Designing a nanobody against a bacterial phosphoesterase

How does a protein grip a surface where acidic side chains, exposed backbone and hydrophobic patches lie side by side? Polar groups buried on binding give up their water and need new partners, while nonpolar groups need a close fit. This is the problem posed by a site on a phosphoesterase from an Oscillospiraceae bacterium, approached here with a nanobody. Every structure and effect below comes from computational prediction, and none was measured.

Target sequence: MCDQQEKGDSMKILVVSDTHRHIEKMHLAAELEKPDMILHLGDHDSDAIELARRMPNIDICYVKGNCDAFSDSALSYCCTFDGVTIFAAHGHKYQVKSGLLSFGYAAMEQGAQVALFGHTHVPFCQKRGEMWLMNPGTCGSYRASYGIVEIQNGSVSCRVVEGNL

Starting nanobody: QVQLQESGGGLVQAGGSLRLSCAASGSVTSIDSMGWYRQAPGKQREFVAISNRYGTIYAGSVKGRFTISRDNAKNTVYLQMNSLEPEDTAVYYCNVRVGATHYWGQGTQVTVSA

The predicted pose of the binder on its target:
């Protein structure tokens, strides 16, 4: 008898950002975490394109960062997975270096339970009210970090992983 | 470029079935995944199912009721939808990924009446 599949009830998303022309640590993170999907938050979205070439079996989505000025990529991503709405942007258009209020309101307007941003290169993960706010940090330099979003049965958890690459 | 054409939507009563099709044409020699998303009025686009070379992933709300399949010779993906519920009412969009590029169809309406 086949497994009573709960696969769609459990989704693991690898969140990376600010890779700045470095691919190898994202690739290692994907091999370690074996995610269902990768979401790249920009700077540079071309790094996501190269990763997709190297790892065609994992779905990847990405957004435009501030260093991607001539990219045709979208500035934001929004999608629902088993009742959990994820809003993601690089964050430069919301001035996330100056605080998270503007970004937080944009995510709340989309009905998000998870708001993902980059740009600051600083890992951050905090639940504020009913919404997670997470920055995976930079996944392209020394002391690289990444984020993990796990969705199961409409519940969500978020964490940043540091020191594993 | 990849062009997508969905078909198979319509009106059906709860408990009924529909089969969606999405045919890809154009530069179709290297499709990495094909899948389905849906969007109900006033809601965000929602993941339904994806098929790549090594397996399938389903949203939990459709697992056991929906089956994704592909005919790679025709570059076509199908979504067999059984035991339909009013909550399945949405525009269903085909998604095709080539490398990092996602292509989207125009959508096909599925309406499930009580």
């Amino acid at each position: 008898m086949c497994d009573q599949q709960e696969k769609g009830d459990s989704m693991k998303i690898l969140v990376v950002s600010d890779t700045h022309r470095h691919i190898e640590k994202m690739h290692l993170a994907a091999e370690l975490e074996k995610p269902d999907m990768i979401l790249h938050l920009g700077d540079h979205d071309s790094d996501a394109i190269e990763l997709a070439r190297r790892m065609p079996n994992i779905d990847i989505c990405y957004v435009k960062g501030n260093c991607d000025a001539f990219s045709d990529s979208a500035l934001s991503y929004c999608c629902t997975f088993d009742g959990v709405t994820i809003f993601a942007a690089h964050g430069h258009k919301y001035q996330v270096k100056s605080g998270l209020l503007s970004f937080g309101y944009a995510a709340m307007e989309q009905g998000a339970q998870v708001a993902l941003f980059g740009h600051t290169h600083v890992p951050f993960c905090q639940k504020r009210g009913e919404m997670w706010l997470m920055n995976p940090g930079t996944c392209g330099s020394y002391r690289a970090s990444y984020g993990i979003v796990e969705i199961q049965n409409g519940s969500v958890s978020c964490r940043v992983v540091e020191g594993n690459l | 470029q990849v062009q997508l054409q969905e078909s198979g939507g319509g009106l059906v009563q709860a408990g009924g079935s529909l089969r969606l099709s999405c045919a890809a044409s154009g530069s179709v020699t290297s499709i990495d995944s094909m899948g389905w998303y849906r969007q109900a009025p006033g809601k965000q686009r929602e993941f339904v199912a994806i098929s790549n070379r090594y397996g399938t992933i389903y949203a939990g709300s459709v697992k056991g009721r929906f089956t994704i399949s592909r005919d790679n010779a025709k570059n076509t993906v199908y979504l067999q939808m059984n035991s339909l519920e009013p909550e399945d009412t949405a525009v269903y969009y085909c998604n095709v990924r080539v490398g990092a590029t996602h292509y989207w169809g125009q959508g096909t309406q599925v309406t499930v009446s009580a």

Residues are numbered sequentially along each chain, not by an antibody scheme. Each mutant is compared with the working design, the best so far, which at first is the starting nanobody.

1. Does Arg97Leu, in the binder's CDR3, help or hurt predicted binding? It hurts badly. Arg97 lies against the target's Asp59, forms a salt bridge with it and hydrogen-bonds to the backbone of the target's Pro56. Leucine can make neither polar interaction, which probably explains why the mutant has no reliable pose.

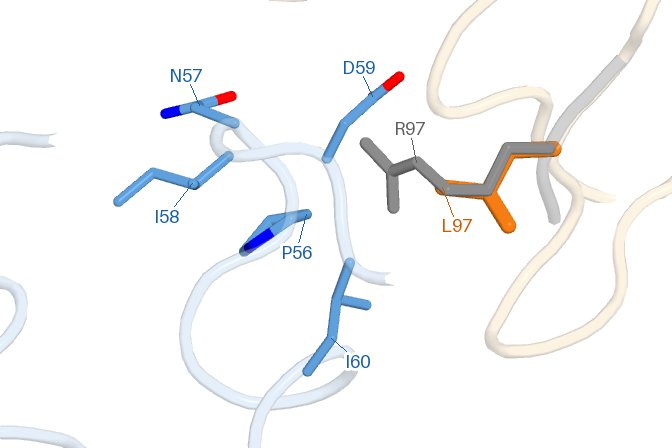
Arg97Leu overlaid on the earlier pose near the target's Pro56 and Asp59, with the old side chain gray, the new one orange and target residues blue. Each close-up shows one of several predicted models, with close polar atoms joined by dashes; a bond that most other predictions lack is treated as absent in the text.

2. Would Ala100Met, also in CDR3, help or hurt the modelled interaction? It would hurt a great deal. The binder's Ala100 rests against the target's Ile49 and Tyr62. Methionine suits such hydrophobic neighbours chemically, but no convincing complex emerges, suggesting too little room for a larger side chain.

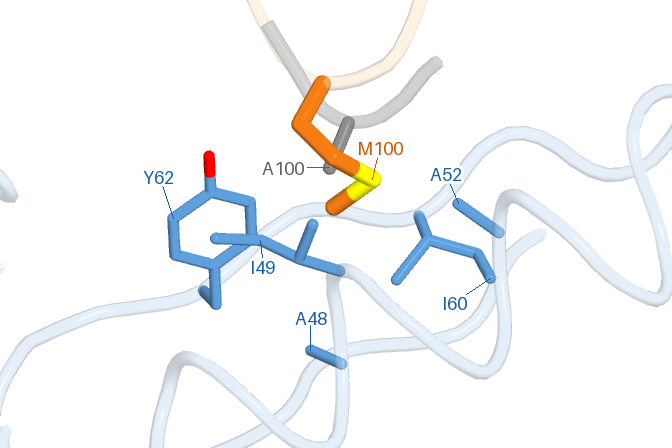
Ala100Met beside the target's Ile49, Ile60 and Tyr62.

3. Is the CDR2 mutant Ile50Lys expected to be a stronger or weaker binder than the working design? Much weaker. The binder's Ile50 sits against the target's Asp59, so a positive charge might seem welcome, yet the mutant cannot be placed with confidence. Perhaps lysine loses isoleucine's compact fit and buries a charge without pairing it well.

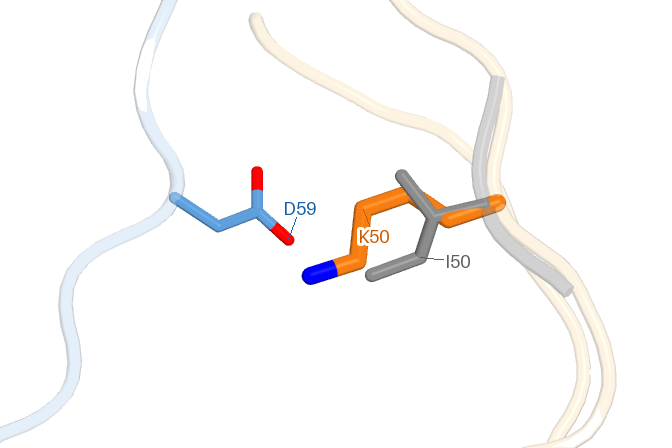
Ile50Lys overlaid on the earlier pose beside the target's Asp59.

4. Is the predicted effect of Arg97Lys on affinity positive, negative or null? Strongly negative. The binder keeps its charge, but the pose becomes uncertain. Arginine's broad guanidinium group can reach the target's Asp59 and the Pro56 backbone together, which lysine's single amino group probably cannot.

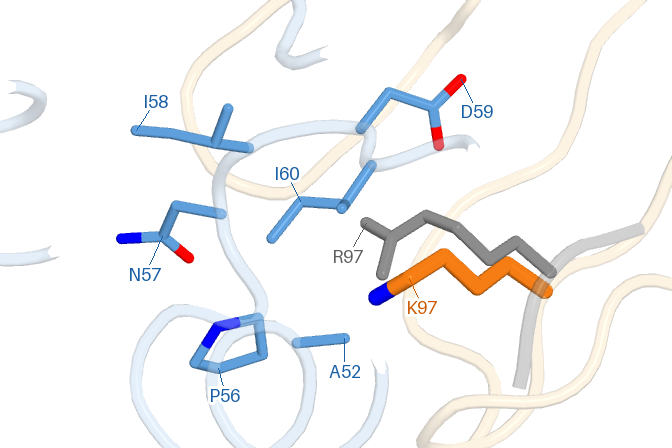
Arg97Lys near the target's Pro56, Ile58 and Asp59.

5. Is there any predicted binding penalty from Arg97Val? Yes, a heavy one. Valine is short and nonpolar, unable to replace the bonds to the target's Asp59 and Pro56, and no dependable pose is found. Like leucine and lysine, it seems to lack the combination of reach, charge and hydrogen bonding that the binder needs here.

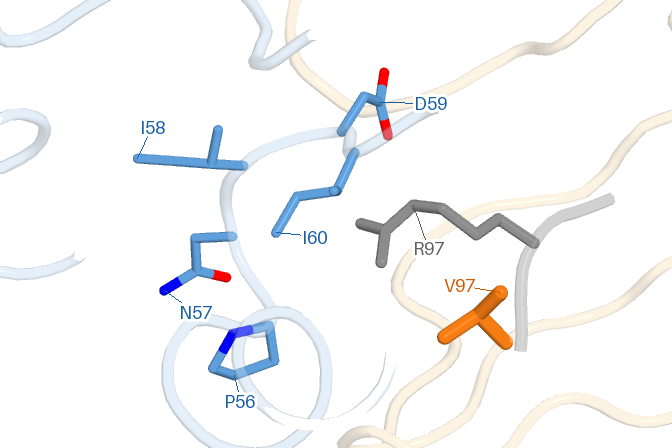
Arg97Val near the target's Pro56 and Asp59.

6. Does Ser33Arg, in CDR1, help or hurt in the prediction? It hurts severely. The binder's Ser33 hydrogen-bonds to the target's Asp59. Arginine could in principle form a salt bridge instead, but the mutant settles into no clear pose. With the binder's Ile50 and Arg97 already at that aspartate, crowding is a plausible cause.

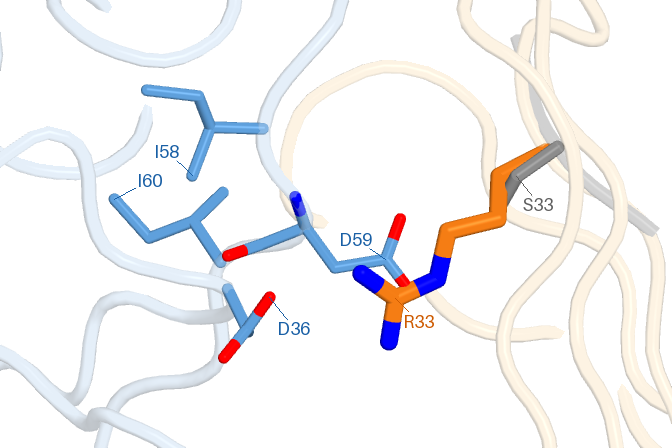
Ser33Arg overlaid on the earlier pose near the target's Asp36 and Asp59.

7. Would Ser33Gly help or hurt the computed interaction? It would help. The hydrogen bond to the target's Asp59 disappears and glycine makes no lasting contact, so the contacts at this position do not explain the gain. Given the result with arginine, the binder may benefit from free space here. Ser33Gly enters the working design.

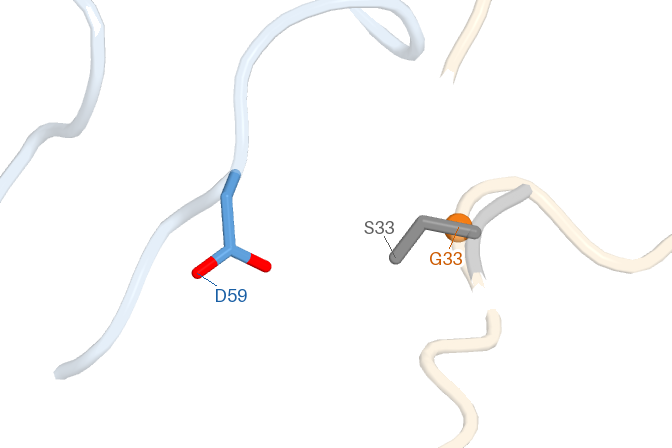
Ser33Gly beside the target's Asp59.

8. Is the CDR2 mutant Asn52Ile predicted to bind more strongly or more weakly than the working design? Far more weakly. The binder's Asn52 touches the target's Asn57 and hydrogen-bonds to its backbone. Isoleucine is of similar size but has no polar group, and the missing bond may be why the mutant lacks a trustworthy pose.

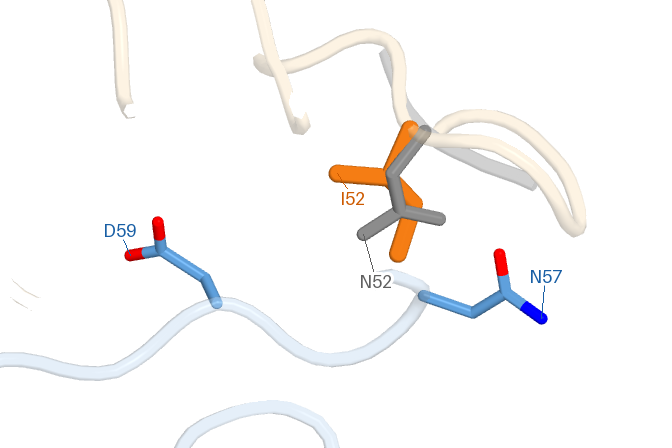
Asn52Ile overlaid on the earlier pose near the target's Asn57 and Asp59.

9. Is the expected effect of Ala59His, in CDR2, positive, negative or null for affinity? Sharply negative. The binder's Ala59 only grazes the target's Asp82, and with histidine the placement becomes unreliable. So faint a contact explains little, though the ring may be too bulky for this spot.

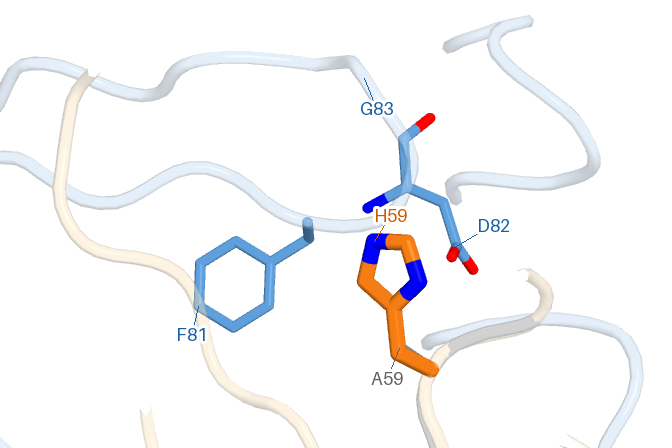
Ala59His overlaid on the earlier pose near the target's Phe81, Asp82 and Gly83.

10. Does Arg97Lys carry any modelled penalty now that the binder has Gly33? Yes, a large one. In this working design, Arg97 hydrogen-bonds to the target's backbone at both Pro56 and Ile58 while keeping its salt bridge to Asp59. Lysine again yields no credible pose, supporting the idea that charge alone cannot serve all these partners.

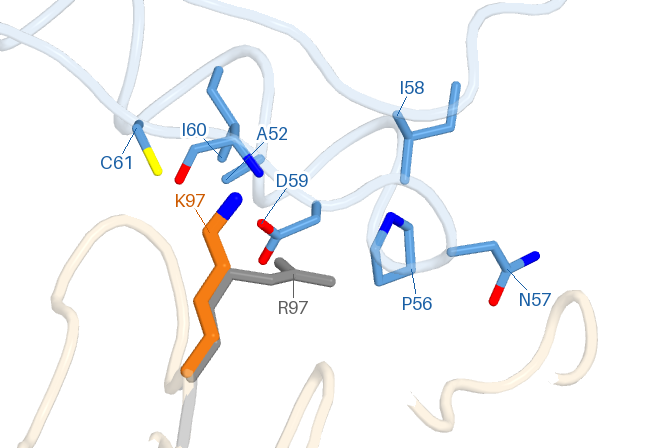
Arg97Lys overlaid on the earlier pose near the target's Pro56, Ile58 and Asp59.

11. Does Tyr54Arg, in CDR2, help or hurt predicted binding? It helps. The binder's Tyr54 only leans on the target's Asn57. Arginine keeps that contact, adds one with the target's Ile58 and hydrogen-bonds to the backbone of the target's Pro35. These gains appear to outweigh a loss nearby, where the binder's Asn52 stops packing against Asn57 but keeps its hydrogen bond. Tyr54Arg is carried forward.

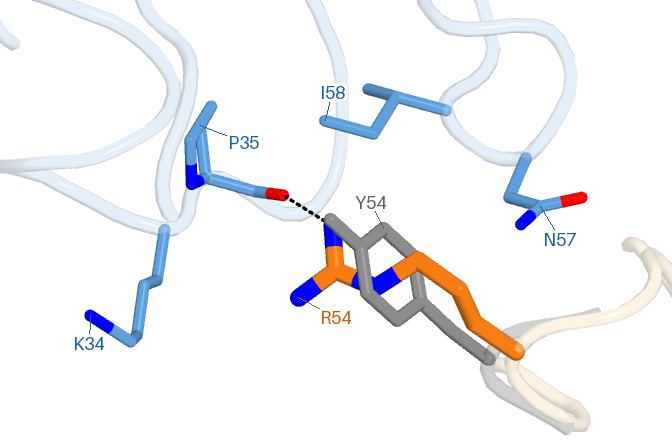
Tyr54Arg near the target's Pro35, Asn57 and Ile58.

12. Would Ile57Pro, in CDR2, help or hurt the modelled interaction? It would hurt greatly. The binder's Ile57 packs against the target's Asp36, which proline scarcely reaches. The binder's Arg54 also loses its bond to the target's Pro35, and its Lys63 loses a salt bridge to the target's Asp9. Proline restricts the backbone and lacks an amide hydrogen, so it may distort this part of the binder.

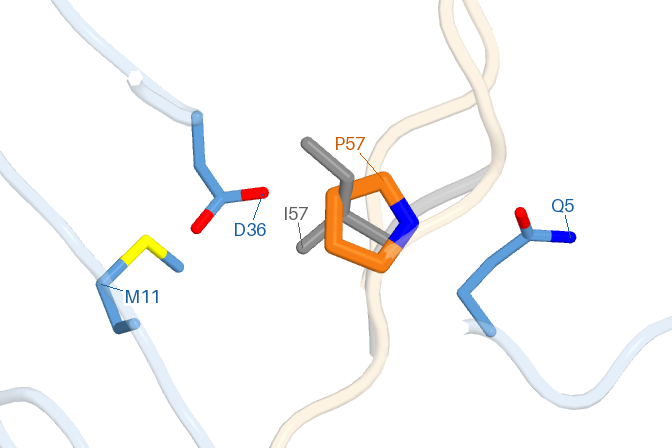
Ile57Pro near the target's Met11 and Asp36.

13. Is the Ala100Thr mutant a stronger or weaker predicted binder than the working design? Much weaker. Threonine keeps alanine's contacts with the target's Ile49 and Tyr62 and adds Ile60, but more contact need not mean a better fit. As with methionine, the extra bulk may be unwelcome, and here it also brings a hydroxyl into hydrophobic surroundings.

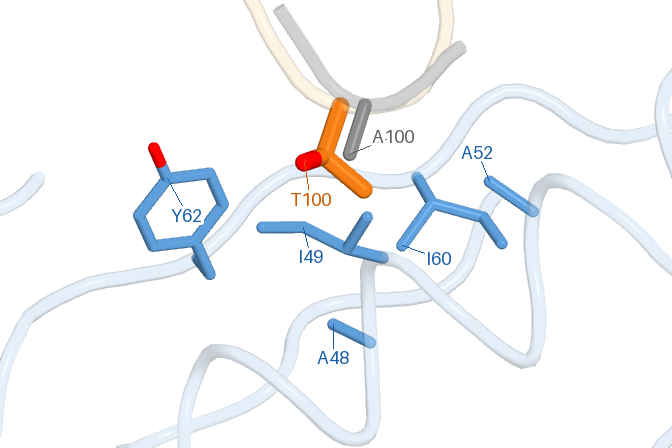
Ala100Thr beside the target's Ile49, Ile60 and Tyr62.

14. Is the computed effect of Tyr58Arg, in CDR2, positive, negative or null for affinity? Positive. Neither side chain touches the target consistently, and the salt bridge from the binder's Lys63 to the target's Asp9 is lost, so contacts do not account for the gain. Longer-range attraction to an acidic surface is one possibility. Tyr58Arg joins the working design.

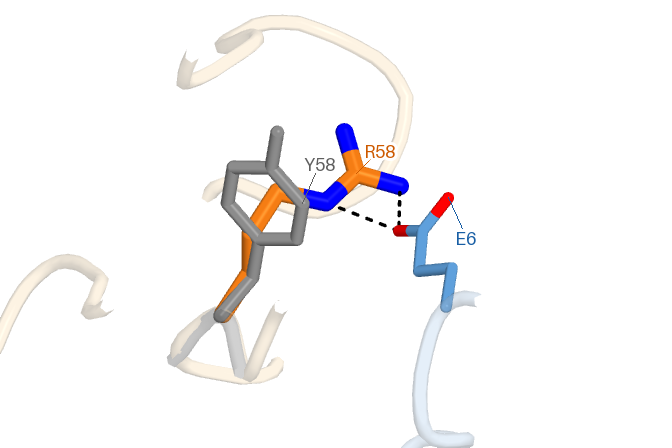
Tyr58Arg with the target's Glu6.

15. Is any binding penalty expected from Asp32Asn, in CDR1? None, and no real bonus either. Both binder side chains rest against the target's Pro56, a contact that seems to depend more on shape than on charge. The working design keeps Asp32.

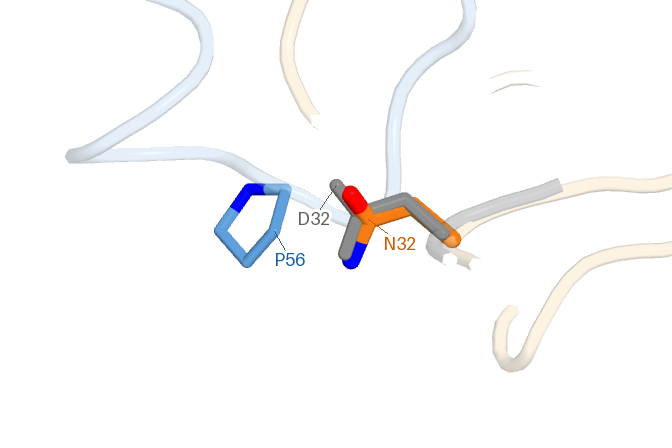
Asp32Asn beside the target's Pro56.

16. Does Arg53Tyr, in CDR2, help or hurt in the prediction? Neither, really. Tyrosine lies against the target's Asn57 just as arginine does, suggesting that this binder position supplies surface contact and has little need of charge. Arg53 stays.

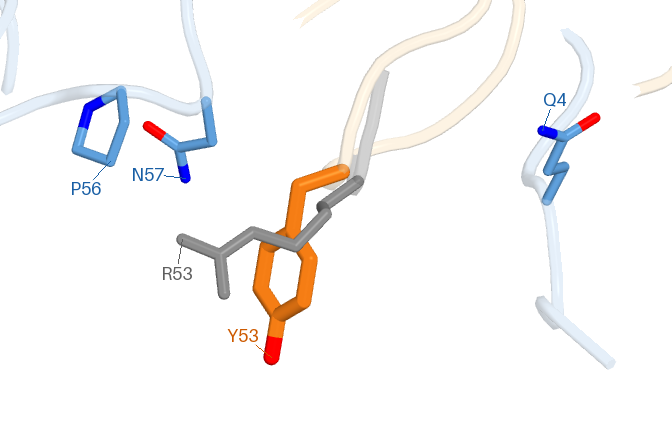
Arg53Tyr near the target's Pro56 and Asn57.

17. Would Asn52Lys help or hurt the predicted interaction? It would hurt considerably. The binder's hydrogen bond to the backbone of the target's Asn57 is gone. Lysine instead meets the target's Asp59 and forms a salt bridge, but in a different pose. Together with the isoleucine result, this suggests that asparagine's short, polar side chain helps hold the original arrangement.

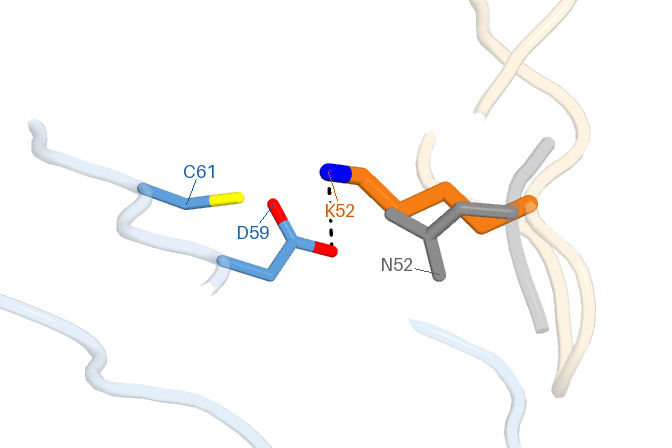
Asn52Lys near the target's Asp59 and Cys61, with the old binder overlaid on the new pose.

The best design overall combines Ser33Gly, Tyr54Arg and Tyr58Arg. It is predicted to bind far better than the starting nanobody, with a confidently modelled interface.

Final nanobody: QVQLQESGGGLVQAGGSLRLSCAASGSVTSIDGMGWYRQAPGKQREFVAISNRRGTIRAGSVKGRFTISRDNAKNTVYLQMNSLEPEDTAVYYCNVRVGATHYWGQGTQVTVSA

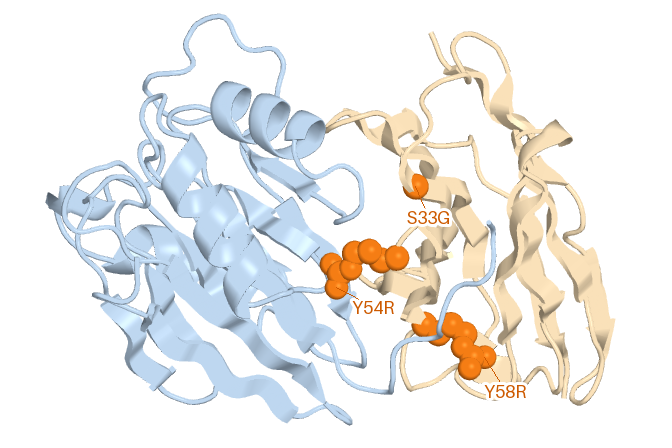
The final complex, with the target pale blue, the binder pale orange and the side chains that differ from the start as orange spheres.

What, then, does this target want? The predictions favor a binder that meets the target's loop from Pro56 to Asp59 with well-placed polar groups. The binder's Arg97 pairs with Asp59 and bonds to the loop's backbone, and its Asn52 bonds to the backbone of Asn57. Arginine at binder position 54 extends this network to the target's Pro35.

Around these, the predictions favor small binder residues at Gly33, Ala59 and Ala100, isoleucine for packing at 50 and 57, and, for less clear reasons, arginine at 58. Positions 32 and 53 each tolerate the one alternative tried. The binder's framework also carries part of the interface, with Arg45 and Phe47 making backbone hydrogen bonds to the target's Thr80 and Phe47 resting on the target's Met11 and Phe81, though no mutant tests these contacts.

The predictions argue against replacing the binder's Arg97, even with lysine, enlarging its small residues or putting proline at its position 57. They also discourage adding positive charge merely because the target's Asp59 is close, since doing so at binder positions 33, 50 and 52 is expected to weaken binding greatly.